The target is a putative Se/S carrier protein-like domain-containing protein from Clostridiaceae.

Target sequence: MDIYYVITFQNTHGAISGESILKNNNIKVEIMPTPTVITKSCGISIKIETEFIEQVKSLVEKGELVIKNIYEKSGTGYKTYTI

Starting nanobody, numbered sequentially along the chain: QVQLVETGGGLVQAGGSLRLSCAASGRTGGFNQMAWFRQAPGTEREFVALITISGRTKYADSVKGRFVISRDNDKNMAYLQMNSLKSEDTAIYYCGAIDAYAFGPELVMELIEYWGQGTQVTVSS

Predicted starting complex, target first:
């Protein structure tokens, strides 16, 4: 069972901006609907593969990327990935 | 309804110290980020420091090495320990909170969801 990450955003503008920033940094992104178990986020999320998670953390820490949360998907469950 | 209340401001001599507190109420979870800003008369509100729920911090260059931000997630509190105070530190200090991660100082101010009322810090020379 593969592990991947879901990036959530406060609003649609944040999601669109985040997608552009990630692509400009050569990170493979997949747009997906935000899982229904994740509340208080906009309905658009970005899936990224495990190999990119450290690059994503770096972009957030540098202030280049604004996100609401990151979740780790494993099997049928999601858990918060702490930044 | 979320409220942020700052305490701990006052008058202090240059070279002295103060500790500011920010109490968050009306919410059962911590915020992803809490931050301090300040505004002196005739100036724009400026970034001072931020701290994430996991304890990561960022500081404005003007306060780095003198100020320490911290938080107590169990009490929904943020703190600003201000040491080696200068007259240039005189300002109203505001606590802000956001349920997102935004490390760029200008972006943090625009994205703050909740602001406190502010507490006055006056540093006499």
């Amino acid at each position: 069972m593969d592990i991947y990450y879901v990036i959530t955003f406060q609003n649609t503008h944040g999601a669109i901006s985040g997608e552009s920033i990630l692509k400009n940094n050569n990170i493979k992104v997949e747009i997906m609907p935000t899982p229904t178990v994740i509340t208080k986020s906009c309905g658009i999320s970005i899936k990224i593969e495990t190999e990119f998670i450290e690059q994503v953390k770096s972009l957030v820490e540098k202030g280049e990327l604004v996100i609401k949360n990151i979740y780790e998907k494993s099997g049928t469950g999601y858990k918060t990935y702490t930044i | 309804q979320v409220q942020l209340v700052e305490t701990g401001g006052g008058l202090v001599q240059a070279g002295g110290s103060l500790r500011l507190s920010c109490a968050a109420s009306g919410r059962t979870g911590g915020f992803n980020q809490m931050a301090w800003f300040r505004q002196a008369p005739g100036t724009e509100r400026e970034f001072v420091a931020l701290i994430t729920i996991s304890g990561r911090t960022k500081y404005a260059d003007s306060v780095k090495g003198r100020f320490v931000i911290s938080r107590d997630n169990d009490k929904n509190m943020a703190y600003l320990q201000m040491n080696s105070l200068k007259s240039e530190d005189t300002a109203i200090y505001y606590c802000g909170a956001i349920d997102a991660y935004a490390f760029g100082p200008e972006l943090v101010m625009e994205l703050i969801e909740y602001w406190g009322q502010g507490t006055q810090v006056t540093v006499s020379s």

All structures and changes in binding described here are computational predictions, not measurements.

## Mutant 1: D99E

The starting design is our first template, the best design so far against which each mutant is compared. In its CDR3 loop, D99 forms a salt bridge with target K68. Here is what D99E is predicted to do to this binder: it lowers affinity.

The mutant has no reliable modelled pose, so its contacts are unknown. Glutamate keeps the charge but adds a methylene group, which may put the carboxylate in a poorer position. The template keeps D99.

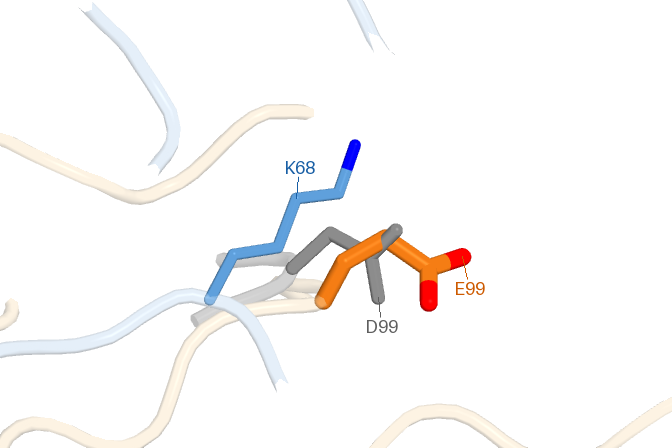
D99E near target K68, with the old side chain in gray, the new one in orange and target residues in blue. In every panel, a dashed line is a polar contact in that particular model; the text follows the consensus of the predictions, so the two can differ.

## Mutant 2: Y101L

Binder Y101, also in CDR3, lies against target I67, K68 and I83, and its backbone hydrogen-bonds to that of I67. Our model suggests that Y101L hinders recognition of the target.

No dependable pose emerges. Leucine is hydrophobic, but it probably cannot cover the same surface as a flat ring. The edit is dropped.

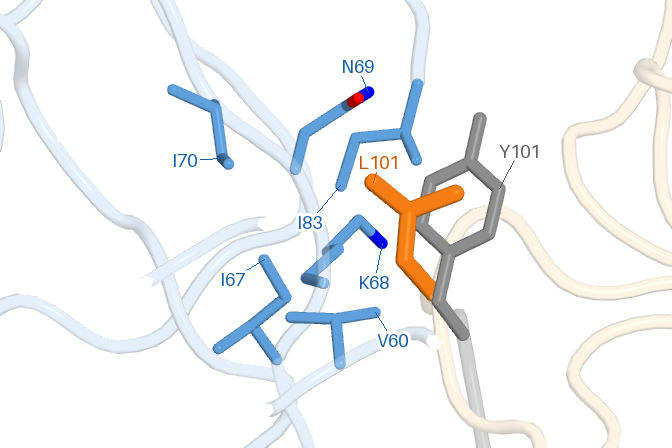
Y101L with target V60, I67, K68, N69, I70 and I83.

## Mutant 3: A100Y + F103I

These edits flank Y101 in CDR3, where A100 touches target Q10 and F103 rests against target E61. The predicted consequence of A100Y + F103I is weakened binding.

The model cannot place this mutant with confidence. Tyrosine adds considerable bulk and isoleucine replaces a ring with a branched chain, so either could disturb the fit, and we cannot separate their effects. Neither is kept.

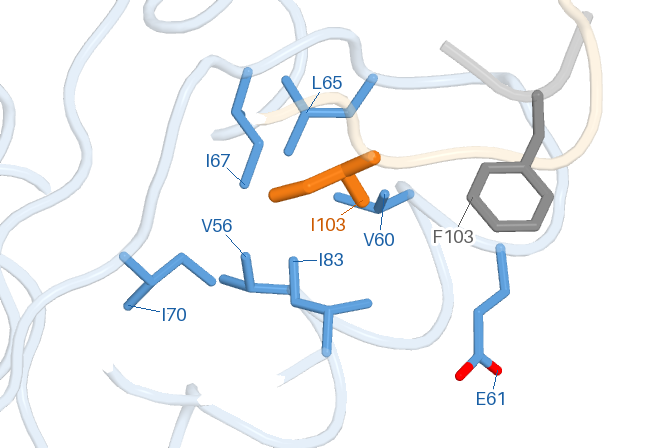
F103I, with the mutant laid onto the template's pose, beside target V56, V60, E61, L65, I67, I70 and I83.

## Mutant 4: Y101M

We return to binder Y101 and its contacts with target I67, K68 and I83. When Y101M is introduced, the modelled complex is weaker.

Again the pose is uncertain. Methionine is longer and more flexible than leucine, yet it also falls short of tyrosine, which suggests that the position needs a ring as well as hydrophobicity. Y101 stays.

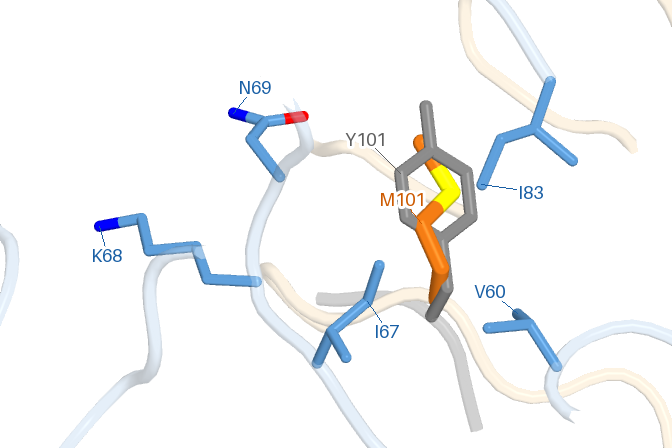
Y101M with target V60, I67, K68, N69 and I83.

## Mutant 5: S54G

In CDR2, the side chain of S54 hydrogen-bonds to the backbone of I83, the last residue of the target chain. The computed verdict on S54G is a large gain.

G54 now bonds to I83 backbone to backbone. The side chains of binder T52 and Y101 also gain hydrogen bonds to the I83 backbone, and the backbone of binder D99 gains one to target K68. Removing the side chain plausibly lets the loop settle closer around the target's terminus, so that giving up one interaction allows several others. This mutant becomes the template.

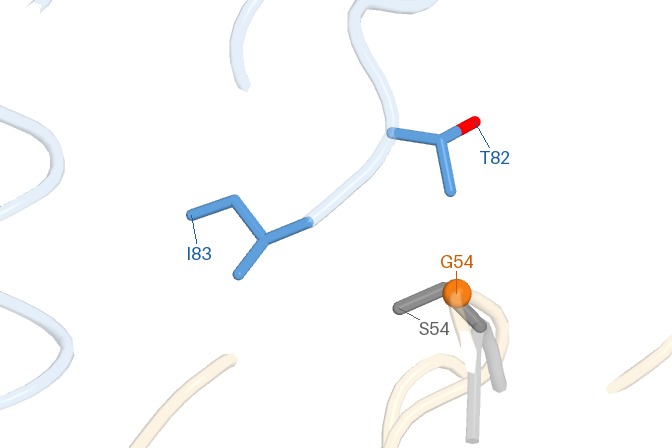
S54G beside target T82 and I83.

## Mutant 6: A100L

Binder A100 offers only a methyl group to target Q10. The thing to know about A100L is that it is predicted to strengthen the interaction with the target.

L100 contacts both Q10 and K68, although the backbone hydrogen bond from binder D99 to K68 disappears. Glutamine and lysine have polar tips but hydrocarbon stems, and covering those stems with leucine probably outweighs the lost bond. A100L is carried forward.

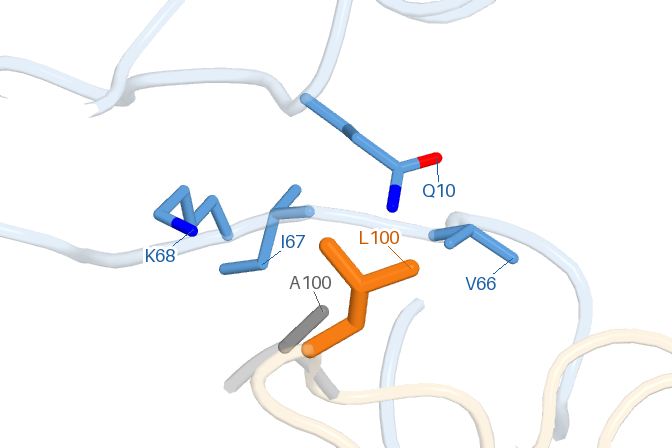
A100L with target Q10, V66, I67 and K68.

## Mutant 7: L100T

The template's L100 now spans target Q10 and K68. Here is what L100T does in the prediction: it lowers affinity sharply.

The mutant yields no trustworthy pose. Threonine is shorter, more polar and branched next to the backbone, so it probably cannot reach across the surface that leucine covers. L100 remains.

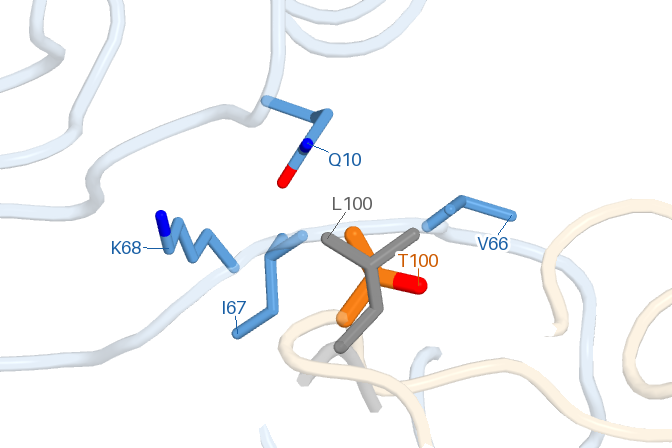
L100T with target Q10, V66, I67 and K68.

## Mutant 8: T52S

Binder T52, in CDR2, hydrogen-bonds to the backbone of target I83. Our model suggests that T52S enhances recognition of the target.

Serine keeps that bond while shedding a methyl group. Elsewhere in the binder, K58 gains a hydrogen bond to the backbone of target E61, Y101 reaches target V60, and F103 reaches I83. The hydroxyl seems to be the useful part of the residue, and the methyl may have held the surfaces apart. T52S joins the template.

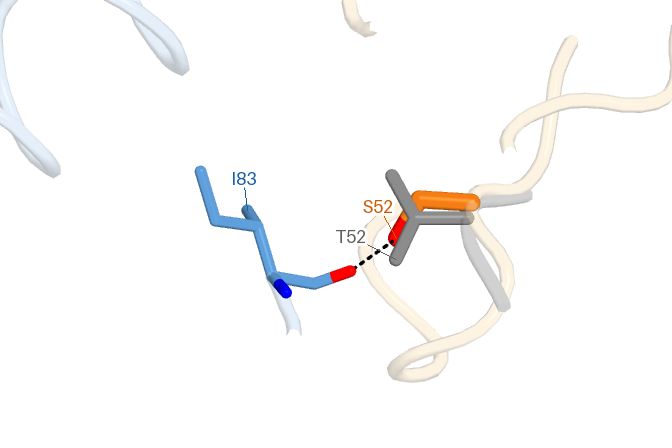
T52S beside target I83.

## Mutant 9: F103Y

Binder F103 now nestles against target V60, E61 and I83. The expected consequence of F103Y is much weaker binding.

Y103 keeps V60 and E61 but loses I83. CDR2 loosens too: G54 loses its backbone bond to I83, R56 its contact with I83, and I53 its contact with target T82. Binder L100 does pick up target V66. The added hydroxyl probably has neither room nor a partner in this largely nonpolar spot, and so shifts the neighbouring loop. F103 is retained.

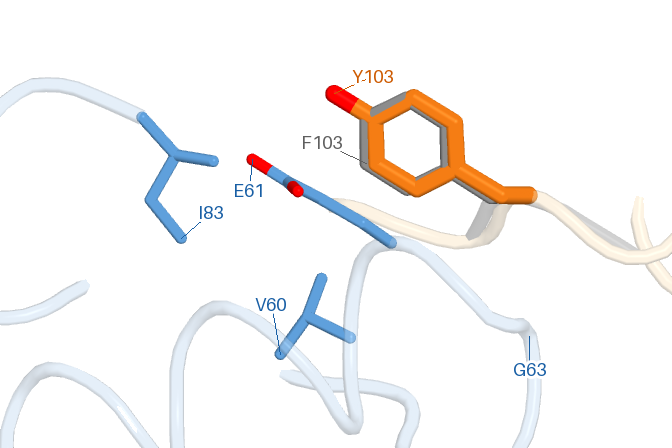
F103Y with target V60, E61, G63 and I83.

## Mutant 10: Y101F

The ring of binder Y101 meets target V60, I67 and I83. Its backbone bonds to I67, and its hydroxyl to the I83 backbone. When Y101F is introduced, the predicted complex is weaker.

F101 keeps the backbone bond and still contacts I67 and I83, but it exchanges V60 for K68 and N69 and cannot hydrogen-bond to I83. Binder I53 also loses touch with target T82. A polar group on the ring may help to position it, something phenylalanine lacks. The template is unchanged.

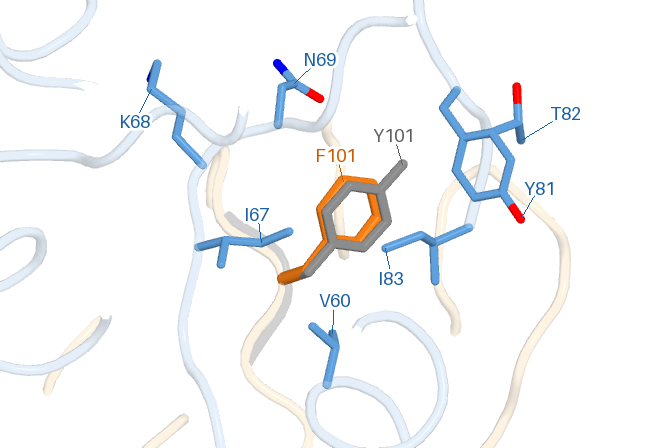
Y101F with target V60, I67, K68, N69, Y81, T82 and I83.

## Mutant 11: A102V

In CDR3, A102 sits against target V66. The computed verdict on A102V is neutral.

V102 touches the same residue and finds no new partner. There appears to be room for a slightly larger side chain but little to gain from it, and the template keeps alanine.

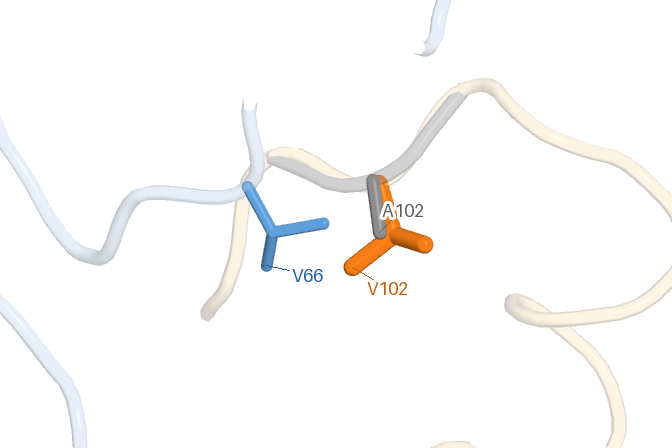
A102V beside target V66.

## Mutant 12: Q33I

Binder Q33, in CDR1, makes no consistent contact with the target. The thing to know about Q33I is that it leaves the predicted interaction essentially alone.

I33 makes no lasting contact either. A hydrophobic side chain is unlikely to help when it has no target surface to cover. The edit is not kept.

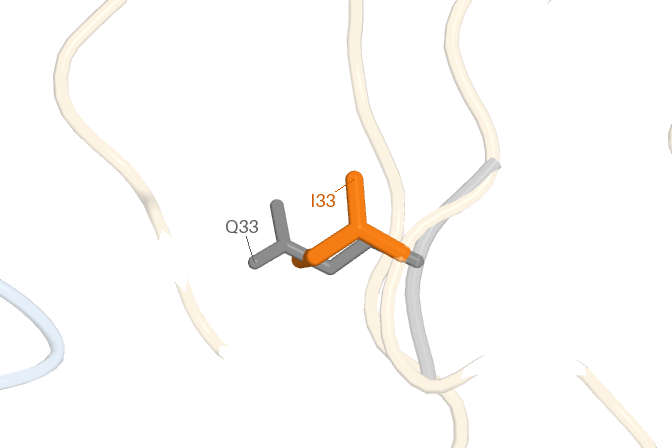
Q33I, with no target residue close enough to be drawn.

## Mutant 13: R56I

Binder R56, in CDR2, lies along target E61 and I83 and forms a salt bridge with E61. Here is what R56I does to the modelled affinity: it keeps it about the same.

I56 contacts both residues without the salt bridge, and binder I53 slips away from target T82. Exposed salt bridges often contribute little because water competes for the charges, so nonpolar contact may serve equally well here. The template stays as it is.

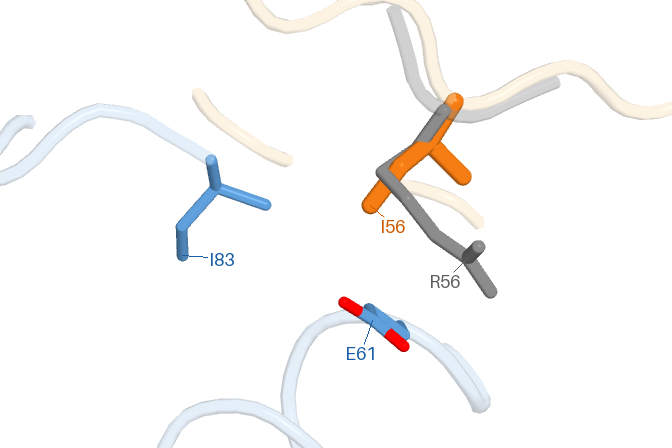
R56I beside target E61 and I83.

## Mutant 14: R56I + G104N

Here the edit at R56, which contacts target E61 and I83, is paired with one at G104, a CDR3 residue that only grazes target G63. Our model suggests that R56I + G104N improves recognition of the target.

I56 behaves as before, the contact between binder I53 and target T82 is again lost, and N104 now rests against G63. Since R56I alone is neutral, the gain likely comes from asparagine filling space that glycine leaves empty, though it may depend on the pairing. Both edits enter the template.

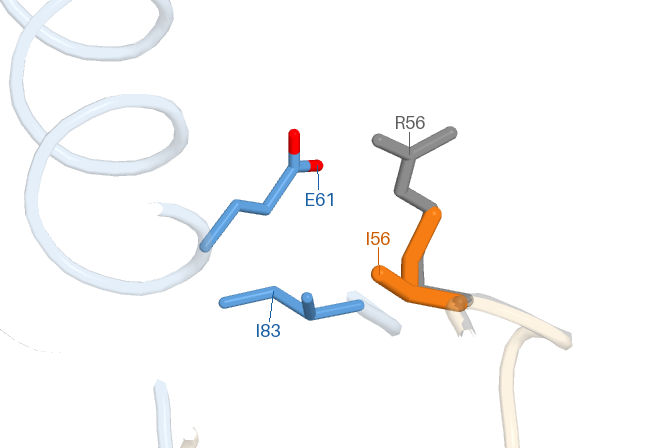
The R56I edit of R56I + G104N, beside target E61 and I83.

## Mutant 15: Y101W

Binder Y101 still contacts target V60, I67 and I83 and hydrogen-bonds to the backbones of the last two. The predicted consequence of Y101W is greatly weakened binding.

W101 keeps all three nonpolar contacts and the backbone bond to I67, but its side chain bonds to target N69 instead of I83. Those contacts alone do not explain so large a loss; the double ring may simply be too bulky for the site. Y101 stays.

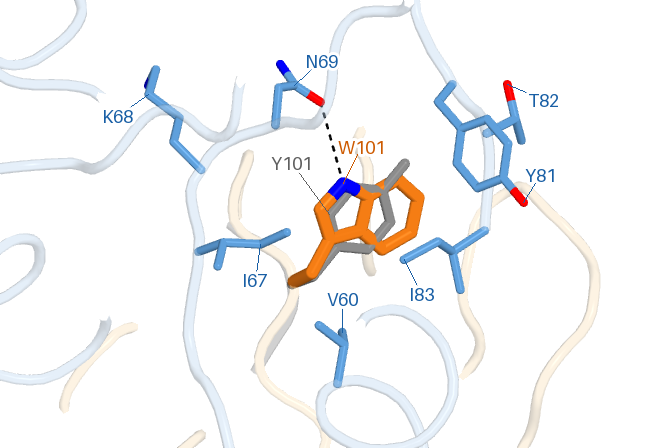
Y101W with target V60, I67, K68, N69, Y81, T82 and I83.

## Mutant 16: S52Y + I53K

In CDR2, S52 hydrogen-bonds to the backbone of target I83, while I53 only brushes target T82 and I83. When S52Y + I53K is introduced, the computed complex is far weaker.

Y52 contacts target V60 and I83 and bonds to the V60 backbone, while K53 leans on T82. However, the bonds to I83 from binder positions 52 and 101 disappear, as does the one from binder K58 to target E61, and binder F103 trades target V60 for K62. A large ring at 52 may push its neighbours out of place, although the lysine could share the blame. Both edits are discarded.

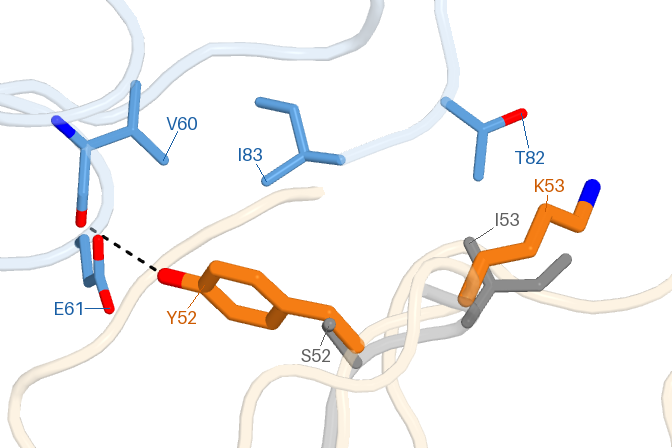
S52Y + I53K with target V60, E61, T82 and I83.

## Mutant 17: Y101H

This edit again replaces binder Y101, which lies among target V60, I67 and I83 with its hydroxyl bonded to the I83 backbone. The computed verdict on Y101H is neutral.

H101 keeps the backbone bond to I67 and contacts with I67 and I83, but loses V60 and the hydrogen bond to I83. That bond is therefore probably not essential. A single ring with some polarity may be what suits the site, though the contacts do not show why histidine holds up where phenylalanine does not. The template keeps tyrosine.

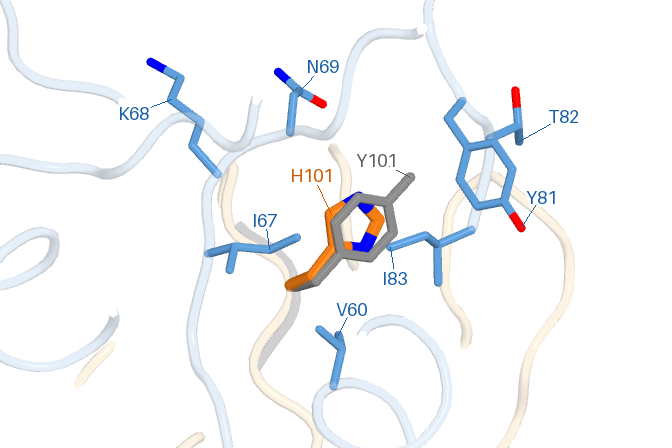
Y101H with target V60, I67, K68, N69, Y81, T82 and I83.

## Mutant 18: S52V + I56R

Binder S52 bonds to the backbone of target I83, and I56 covers target E61 and I83. The thing to know about S52V + I56R is that it is predicted to weaken the interaction greatly.

V52 has no stable target contact, and R56 regains the E61 salt bridge but misses I83. Binder G54 and Y101 both lose their bonds to I83, and Y101 shifts from target V60 toward K68. Arginine and isoleucine were interchangeable at 56 earlier, so the likelier cause is valine, which adds bulk and has no hydroxyl, although it is not tested alone. Neither edit is kept.

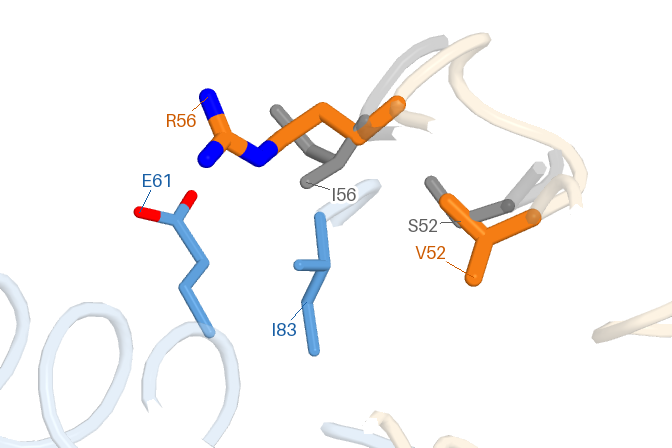
S52V + I56R beside target E61 and I83.

## Mutant 19: L107Q

Binder L107, further along CDR3, has no persistent contact with the target. Here is what L107Q is expected to do: it leaves affinity about where it is.

Q107 only skims target G63 and V66, probably too lightly to matter. The template keeps leucine.

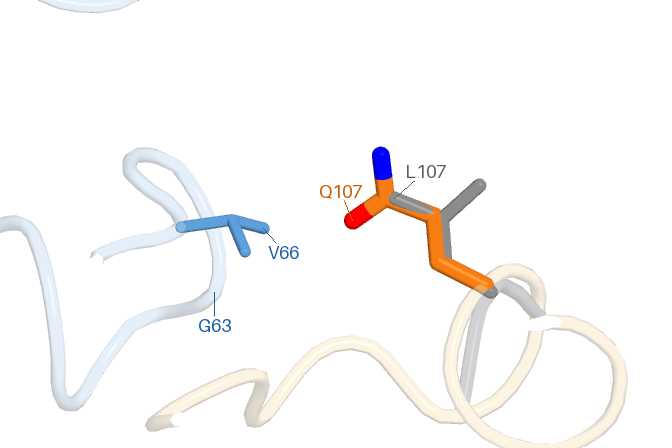
L107Q near target G63 and V66.

## What the target asks of a binder

The best design is mutant 14, which carries T52S + S54G + R56I + A100L + G104N. It is predicted to bind far better than the starting nanobody, and its interface is modelled with confidence.

Final sequence: QVQLVETGGGLVQAGGSLRLSCAASGRTGGFNQMAWFRQAPGTEREFVALISIGGITKYADSVKGRFVISRDNDKNMAYLQMNSLKSEDTAIYYCGAIDLYAFNPELVMELIEYWGQGTQVTVSS

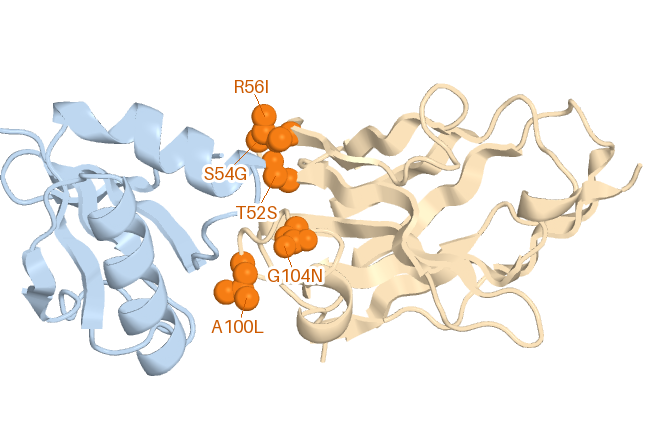
The whole final complex, with the target in pale blue, the binder in pale orange and side chains that differ from the start as orange spheres.

The predictions favor a close fit around the target's terminal I83, whose backbone hydrogen-bonds to binder S52, G54 and Y101. This seems to call for small CDR2 residues: serine at 52 and glycine at 54. Position 56 accepts isoleucine or arginine against target E61. Binder K58 bonds to the E61 backbone and binder N32 to target K68 and N69, but neither position is varied here.

In CDR3, the predictions favor aspartate over glutamate at 99, leucine at 100 across target Q10 and K68, and tyrosine or histidine at 101, with its backbone bonded to target I67. Alanine or valine suits 102 against target V66, phenylalanine suits 103 against target V60, E61 and I83, and asparagine at 104 appears to help by reaching target G63.

The model disfavors threonine at 100, a hydroxyl on the ring at 103, and leucine, methionine, phenylalanine or tryptophan at 101. Bulk at 52 is also probably best avoided, while the edits tried at 33 and 107, outside the main contact area, make little predicted difference.